Client: A lone phenylalanine sits in a mostly helical site on my target, a four helix bundle protein from Bacteroidota. I have a 69-residue minibinder for it.

Target sequence: MQNYQELKVWQKAHKMVLDIYKITDGFPKTETFGLVSQIRRSGISVAANLAEGCGKNKTPDIANYFQMSLGSLHETEYYMLVSKDLQYITSQTFEEKNSDLKEIKAMLVSLIKTVRSARNTIS

Starting binder: MLLVQLQLLLMILANNPEKATKKYKKKIEKAKKAYDFIDKENIADSPEGVKIMKESIEMLKEILGEIEQ

Backbone model:
Amino acid sequence: MQNYQELKVWQKAHKMVLDIYKITDGFPKTETFGLVSQIRRSGISVAANLAEGCGKNKTPDIANYFQMSLGSLHETEYYMLVSKDLQYITSQTFEEKNSDLKEIKAMLVSLIKTVRSARNTIS
Amino acid sequence: MLLVQLQLLLMILANNPEKATKKYKKKIEKAKKAYDFIDKENIADSPEGVKIMKESIEMLKEILGEIEQ
């Protein structure tokens, strides 16, 4: 098993990617190269940047990749909101997925702080 | 939240060369056993689990900082 696959935050991000694919299967075909493409790309980037960071052994490198993952998560939050406001998903689906994204965000923020603070005891 | 922090630190140290982590092998193994037990027994929210995780996290942060000097 790849070591990133054991990380609980990655598992949640991966499940979110799969949910995005299921949700966007029902979007209008006019969105195939618009919103569908954008939200799938940003969603994948959340998990992909986590996986990339997990392969690093230097804390600045790990923090940089986790920071990029957080940026993609904010982007995904926006696309989820757009999907709700255009009525491609119900308010209930939006609230469920937005809650999942908030949980992943809290984990990411915590992990970035942890990695960055690993050096505060050394000087 | 503490559980994922501990998990990440263990993973970072496992990614480091054995030559760099050899000096700390017993401490790292102790933290890994603590992680496995807390996760398996689902006690991450207990006062005992929280205390052990906080201690392990600070110990692993210190090790990682020493290695990266």
């Amino acid at each position: 098993m790849q070591n990133y696959q054991e990380l609980k935050v990655w598992q949640k991000a991966h499940k979110m990617v799969l949910d995005i694919y299921k949700i966007t299967d029902g979007f209008p075909k006019t969105e195939t190269f618009g919103l569908v493409s954008q939200i799938r790309r940003s969603g994948i980037s959340v998990a992909a940047n986590l996986a990339e960071g997990c392969g690093k052994n230097k804390t600045p490198d790990i923090a940089n990749y986790f920071q990029m993952s957080l940026g993609s998560l904010h982007e995904t939050e926006y696309y989820m909101l757009v999907s709700k406001d255009l009525q491609y998903i119900t308010s209930q689906t939006f609230e469920e997925k937005n809650s999942d994204l908030k949980e992943i965000k809290a984990m990411l923020v915590s992990l970035i702080k942890t990695v960055r603070s690993a050096r505060n005891t050394i000087s | 939240m503490l559980l994922v922090q501990l998990q990440l630190l263990l993973m970072i140290l496992a990614n480091n060369p054995e030559k760099a982590t050899k000096k700390y092998k017993k401490k790292i193994e102790k933290a890994k056993k603590a992680y496995d037990f807390i996760d398996k027994e689902n006690i991450a929210d207990s006062p005992e689990g929280v205390k052990i995780m906080k201690e392990s996290i600070e110990m692993l942060k210190e090790i990682l900082g020493e290695i990266e000097q």

Consultant: That is the target's F66, which the binder's first helix lies against. Nothing here comes from measurement; structures and outcomes alike are predicted.

Client: Binder K61, in helix 4, rests on target T114 and A118 and hydrogen-bonds to S117. Is K to Y at position 61 harmful or helpful to the complex?

Consultant: Harmful, by prediction. Tyrosine touches target S117 and A118 and bonds to the T114 backbone, but the bond to S117 goes. A flexible lysine may suit this partly polar surface better than a rigid ring.

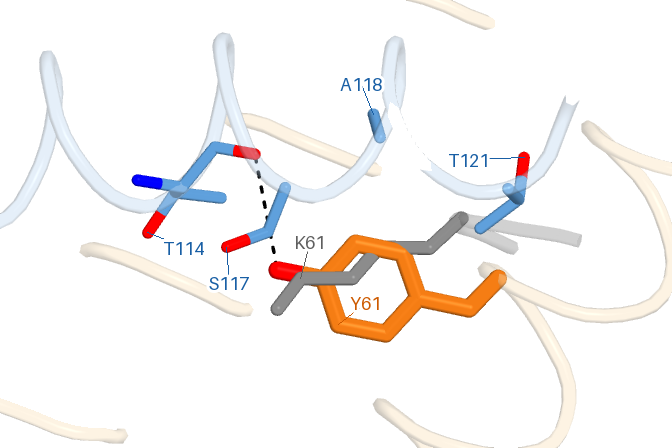
K to Y at position 61, with the old side chain gray, the new one orange, and target T114, S117, A118 and T121 blue. Dashes in these pictures mark polar contacts in a single prediction; a bond that most other predictions lack is treated as absent in the text.

Client: L64, also in binder helix 4, only grazes target T59 and A118. What would you expect from L to I at position 64?

Consultant: Expect stronger binding, probably. Isoleucine settles against target A118, and binder V4, K61 and E68 gain packing against target L7, S117 and K58, respectively. Branching nearer the backbone may seat the helix more snugly. This mutant becomes the running best.

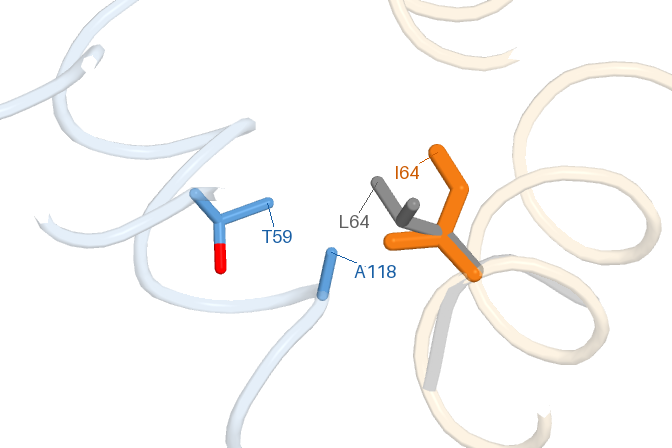
L to I at position 64, with target T59 and A118.

Client: Binder N15, in helix 1, touches target N57 and hydrogen-bonds to N3 and the backbone of C54 and K56. With N to Y at position 15, how would the binder fare?

Consultant: Likely worse than the running best. Tyrosine leans on target K56 and N57 but makes none of those bonds. The small amide probably reaches backbone groups that the long ring cannot satisfy.

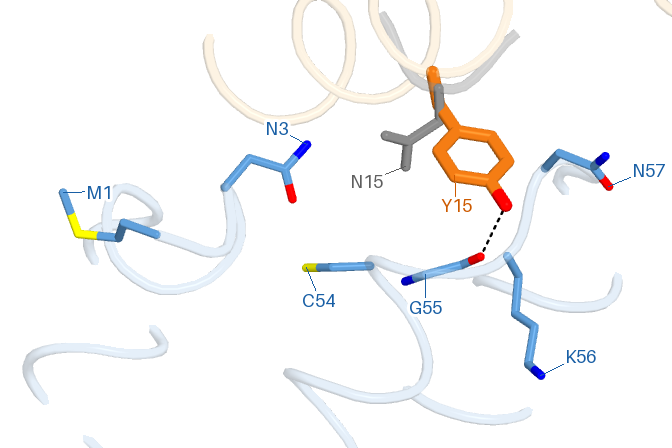
N to Y at position 15, with target N3, C54, K56 and N57.

Client: Binder L8, in helix 1, sits against target F66, L111 and V115. Does L to I at position 8 help or harm?

Consultant: It is predicted to harm. Isoleucine keeps target F66 and L111 but loses V115, and binder V4 and K61 lose some packing too. Leucine, branching farther out, seems better shaped to span this hydrophobic patch.

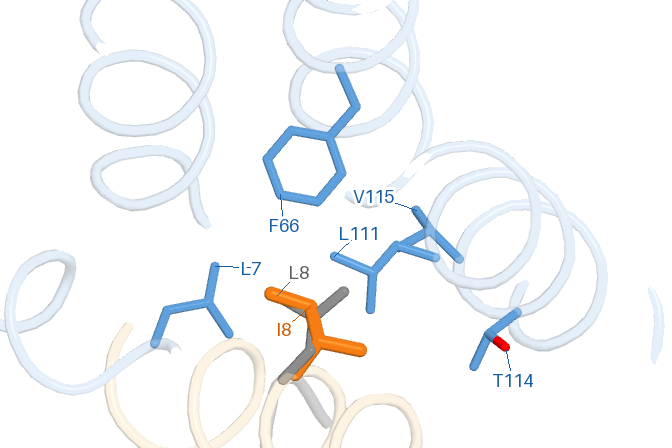
L to I at position 8, with target F66, L111 and V115.

Client: N16, in the loop after the binder's first helix, hydrogen-bonds to the backbone of target N57. What should I expect from N to H at position 16?

Consultant: Expect roughly unchanged binding. Histidine keeps the bond and adds packing against target N57, while binder V4 and E68 part from target L7 and K58. Gain and loss may cancel, and N16 stays.

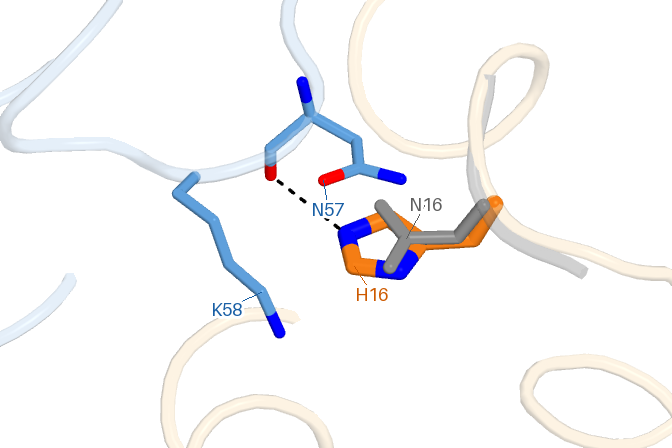
N to H at position 16, with target N57 and K58.

Client: Binder M11, in helix 1, touches target N3 and C54. Were the binder to carry M to H at position 11, how would it fare?

Consultant: Likely better than the running best, so the change is kept. Histidine retains those neighbours, reaches target L7 and hydrogen-bonds to the C54 backbone. Binder N15 gives up its bonds to target N3 and K56, but a ring that both packs and bonds may outweigh that.

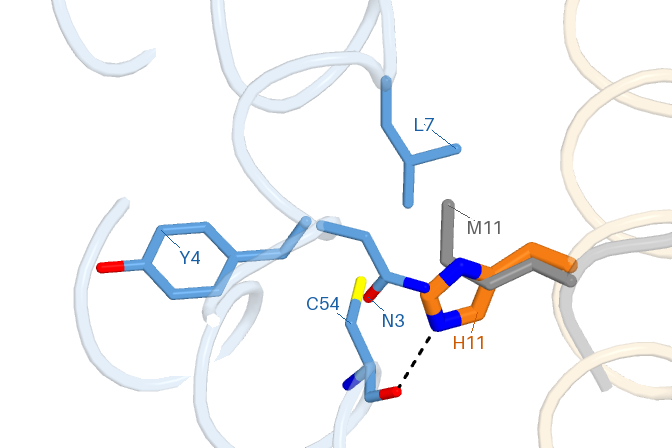
M to H at position 11, with target N3, Y4, L7 and C54.

Client: Binder P17, a loop residue, just brushes target N57. Is P to A at position 17 harmful or helpful?

Consultant: Harmful, in the prediction. Alanine has no lasting contact with the target, and so small a loss hardly explains the result. Proline restricts the backbone, so it may hold this loop in a useful shape.

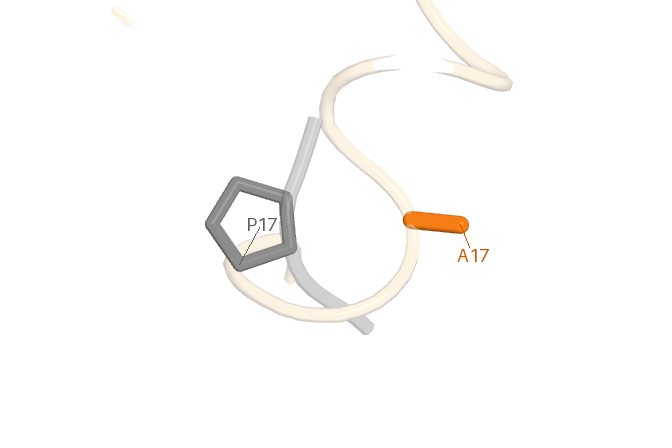
P to A at position 17, with the old binder laid onto the new pose and no target residue near enough to draw.

Client: Binder H11 now touches target N3, L7 and C54 and bonds to the C54 backbone. What would you expect from H to Y at position 11?

Consultant: Expect about the same binding. Tyrosine spreads onto target Q2 and Y4, and binder A14 meets Q2 as well. However, binder positions 11 and 15 lose their bonds to target C54, and N16 its bond to target N57. Wider packing seems to offset lost bonds, and H11 stays.

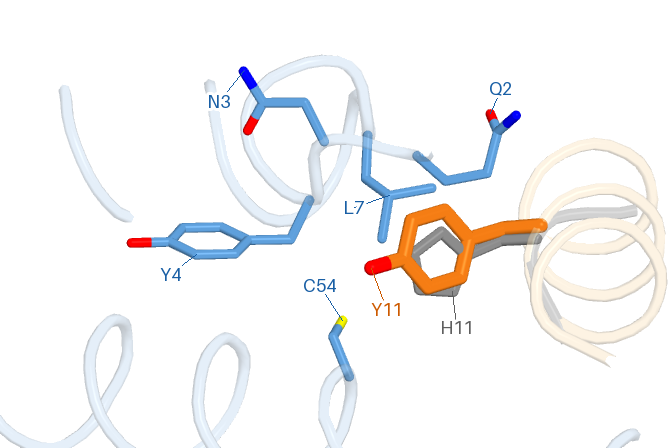
H to Y at position 11, with target Q2, N3, Y4, L7 and C54.

Client: Binder D39, in helix 3, forms a salt bridge with target K8. How would a mutant with D to A at position 39 fare?

Consultant: Likely worse than the running best. Alanine no longer engages the target, and binder L3 also loses touch with K8. The acid probably both pairs with that lysine's charge and holds it where the leucine can reach it.

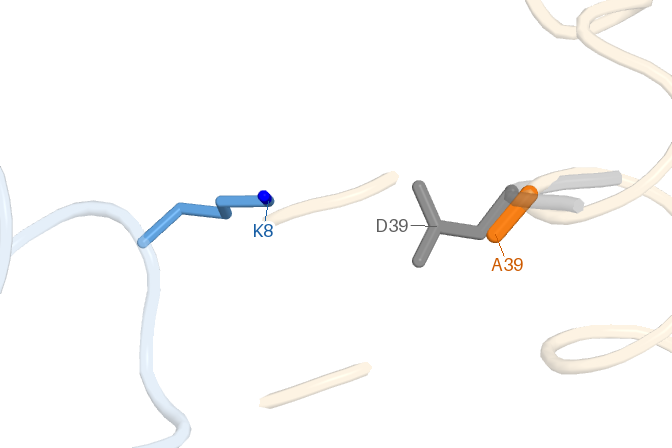
D to A at position 39, with target K8.

Client: Q69, at the binder's C-terminus, rests on target I122. Does Q to R at position 69 harm or help?

Consultant: Neither; it is predicted to be roughly neutral. Arginine rests on the same residue and finds no charged partner, so either long side chain seems adequate. Q69 stays.

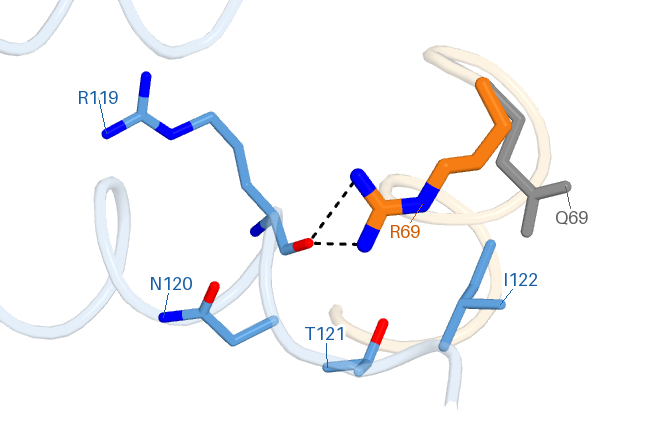
Q to R at position 69, with target R119, N120, T121 and I122.

Client: In the running best, K61 lies against target S117 and A118 and hydrogen-bonds to S117. What do you expect from K to N at position 61?

Consultant: Expect weaker binding, likely. Asparagine keeps only target A118. Like tyrosine, it loses the bond to S117, which suggests that lysine's reach and terminal amine matter here.

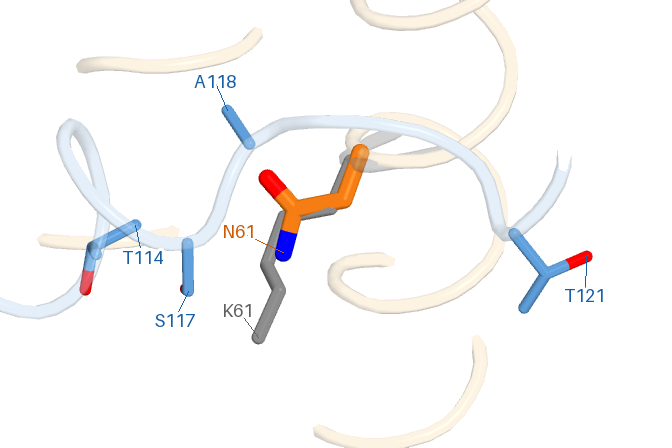
K to N at position 61, with target T114, S117, A118 and T121.

Client: Binder L9, in helix 1, leans on target T114. Were the binder to carry L to S at position 9, how would it compare?

Consultant: Likely worse than the running best. Serine scarcely reaches T114, and binder Q5 and L8 lose packing against target T114 and V115, although binder N15 regains its bond to the target's K56 backbone. Leucine's bulk probably supports its neighbours' fit as well as its own.

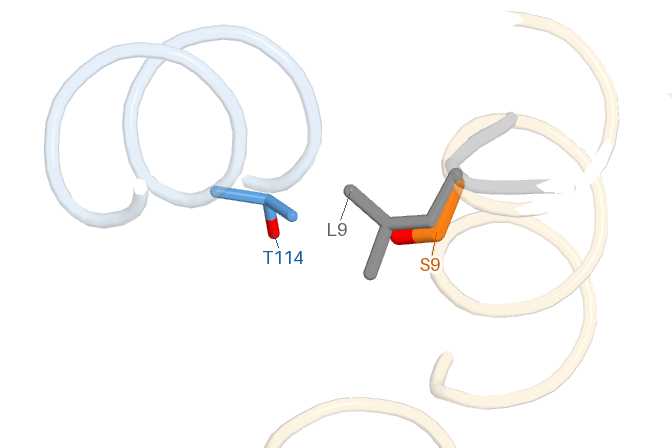
L to S at position 9, with target T114.

Client: Binder V4, early in helix 1, touches target M107 and L111. Is V to I at position 4 harmful or helpful?

Consultant: Helpful, by prediction, and it joins the running best. Isoleucine keeps both partners and also reaches target K8. The extra carbon probably fills spare room while preserving valine's branched shape.

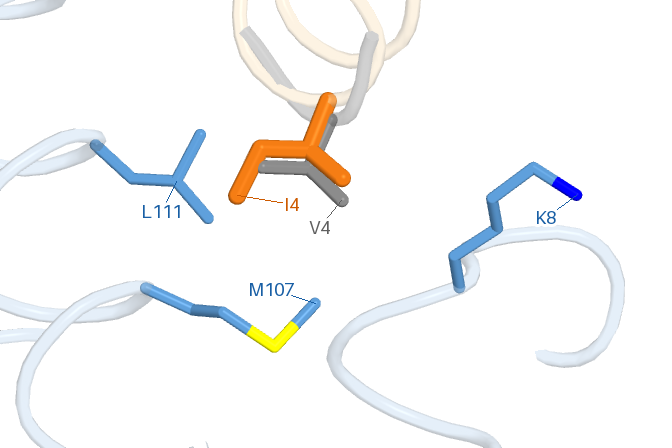
V to I at position 4, with target K8, M107 and L111.

Client: Binder E62, in helix 4, only skims target T121. What would you expect from E to R at position 62?

Consultant: Expect little change in binding. Arginine finds no steady partner on the target, so the position seems too peripheral for a charge reversal to matter. E62 stays.

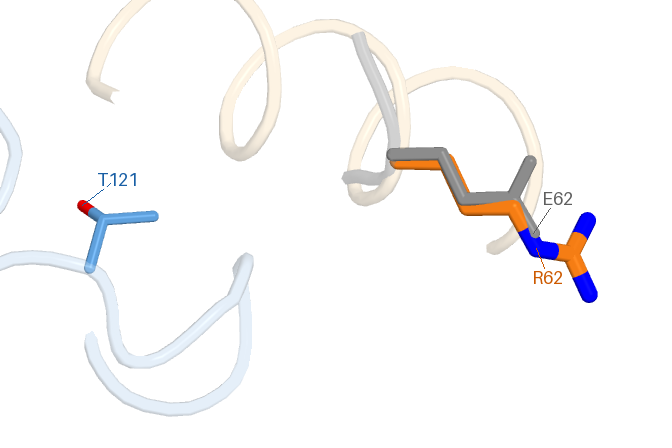
E to R at position 62, with target T121.

Client: Binder L3, in helix 1, lies along target K8. How would the binder do with L to H at position 3?

Consultant: Likely worse than the running best. Histidine still touches K8, so the contacts do not explain it. Perhaps leucine is a better match for the hydrocarbon stem of that lysine.

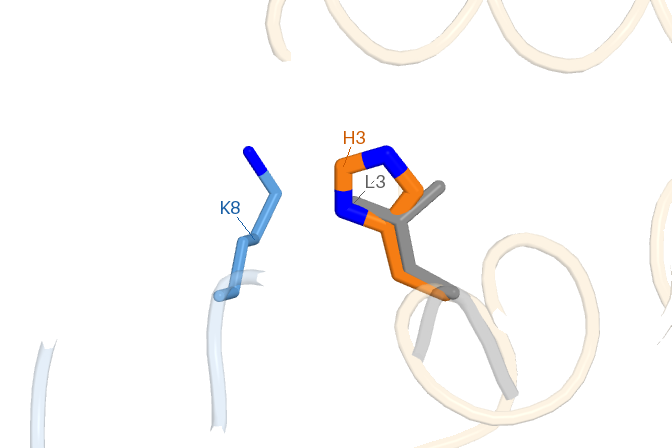
L to H at position 3, with target K8.

Client: With I4 in place, binder H11 touches target L7 and C54 and bonds to the C54 backbone. Does H to Y at position 11 help or harm in this setting?

Consultant: Neither; the prediction is again roughly neutral. Tyrosine adds packing against target Q2, N3 and Y4 and now bonds to the Q2 backbone, while binder A14 also meets Q2. The same bonds to target C54 and N57 disappear, apparently another even trade. H11 stays.

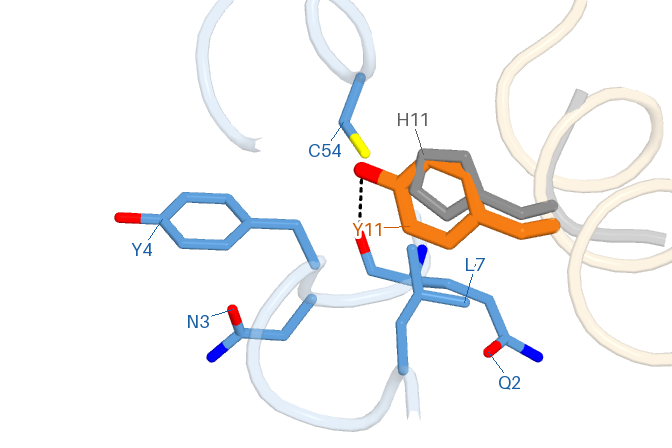
H to Y at position 11, beside target Q2, N3, Y4, L7 and C54.

Client: Binder S46 sits in a loop with no regular target contact. What should I expect from S to T at position 46?

Consultant: Expect roughly unchanged binding. Threonine does not engage the target either, so its added methyl presumably has nothing to act on. S46 stays.

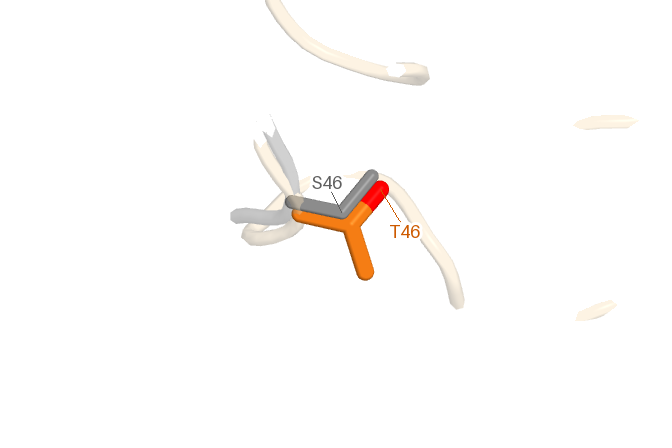
S to T at position 46, with no target residue near enough to draw.

Client: Binder L10 is in helix 1 but has no lasting contact with the target. Were the binder to carry L to V at position 10, how would it fare?

Consultant: Likely on par with the running best. Valine also stays clear, but contacts shift nearby. Binder P17 meets target N57 and binder E18 forms a salt bridge with target K58, while binder H11, N15 and N16 lose bonds to the target backbone at C54 and N57. These shifts may balance, and L10 stays.

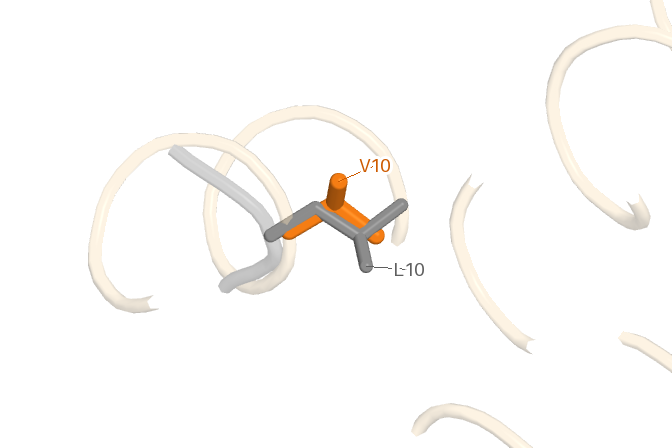
L to V at position 10, with no target residue close enough to show.

Client: Which design comes out best overall?

Consultant: The one combining L to I at position 64, M to H at position 11 and V to I at position 4. It is predicted to be far better than the start, and its interface is modelled with confidence.

Final binder: MLLIQLQLLLHILANNPEKATKKYKKKIEKAKKAYDFIDKENIADSPEGVKIMKESIEMLKEIIGEIEQ

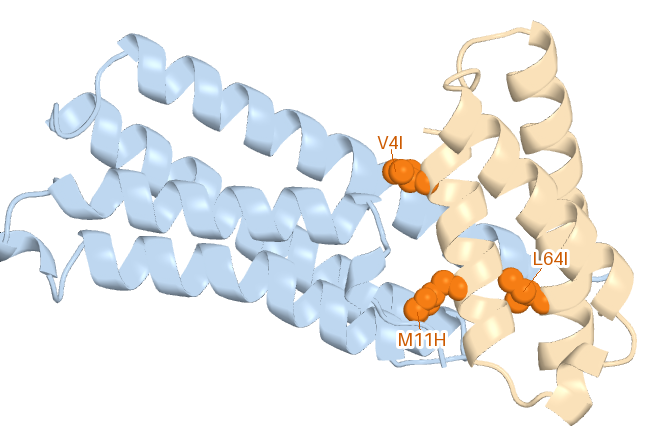
The whole final complex, with the target pale blue, the binder pale orange and the side chains that differ from the start as orange spheres.

Client: So what does this target want from a binder?

Consultant: The predictions favor a first helix with well-fitted hydrophobic side chains: isoleucine at 4 against target K8, M107 and L111, leucine at 8 across F66, L111 and V115, and leucine at 9 on T114. Near the target backbone from C54 to N57, they favor a small hydrogen-bonding asparagine at binder position 15, proline at 17 and a ring at 11, where histidine and tyrosine do about equally well. Binder M1, Q5, Q7, I12 and E68 also make contact, though no mutant tests them.

Around target K8, they favor an acid at binder position 39 and leucine at 3. In helix 4, they favor lysine at 61 bonding to target S117 and isoleucine at 64 against target A118. The changes at binder positions 10, 16, 46, 62 and 69 make little predicted difference. The predictions argue against tyrosine at 15, tyrosine or asparagine at 61, polar replacements at 3 or 9, alanine at 17 or 39, and even the modest switch to isoleucine at 8.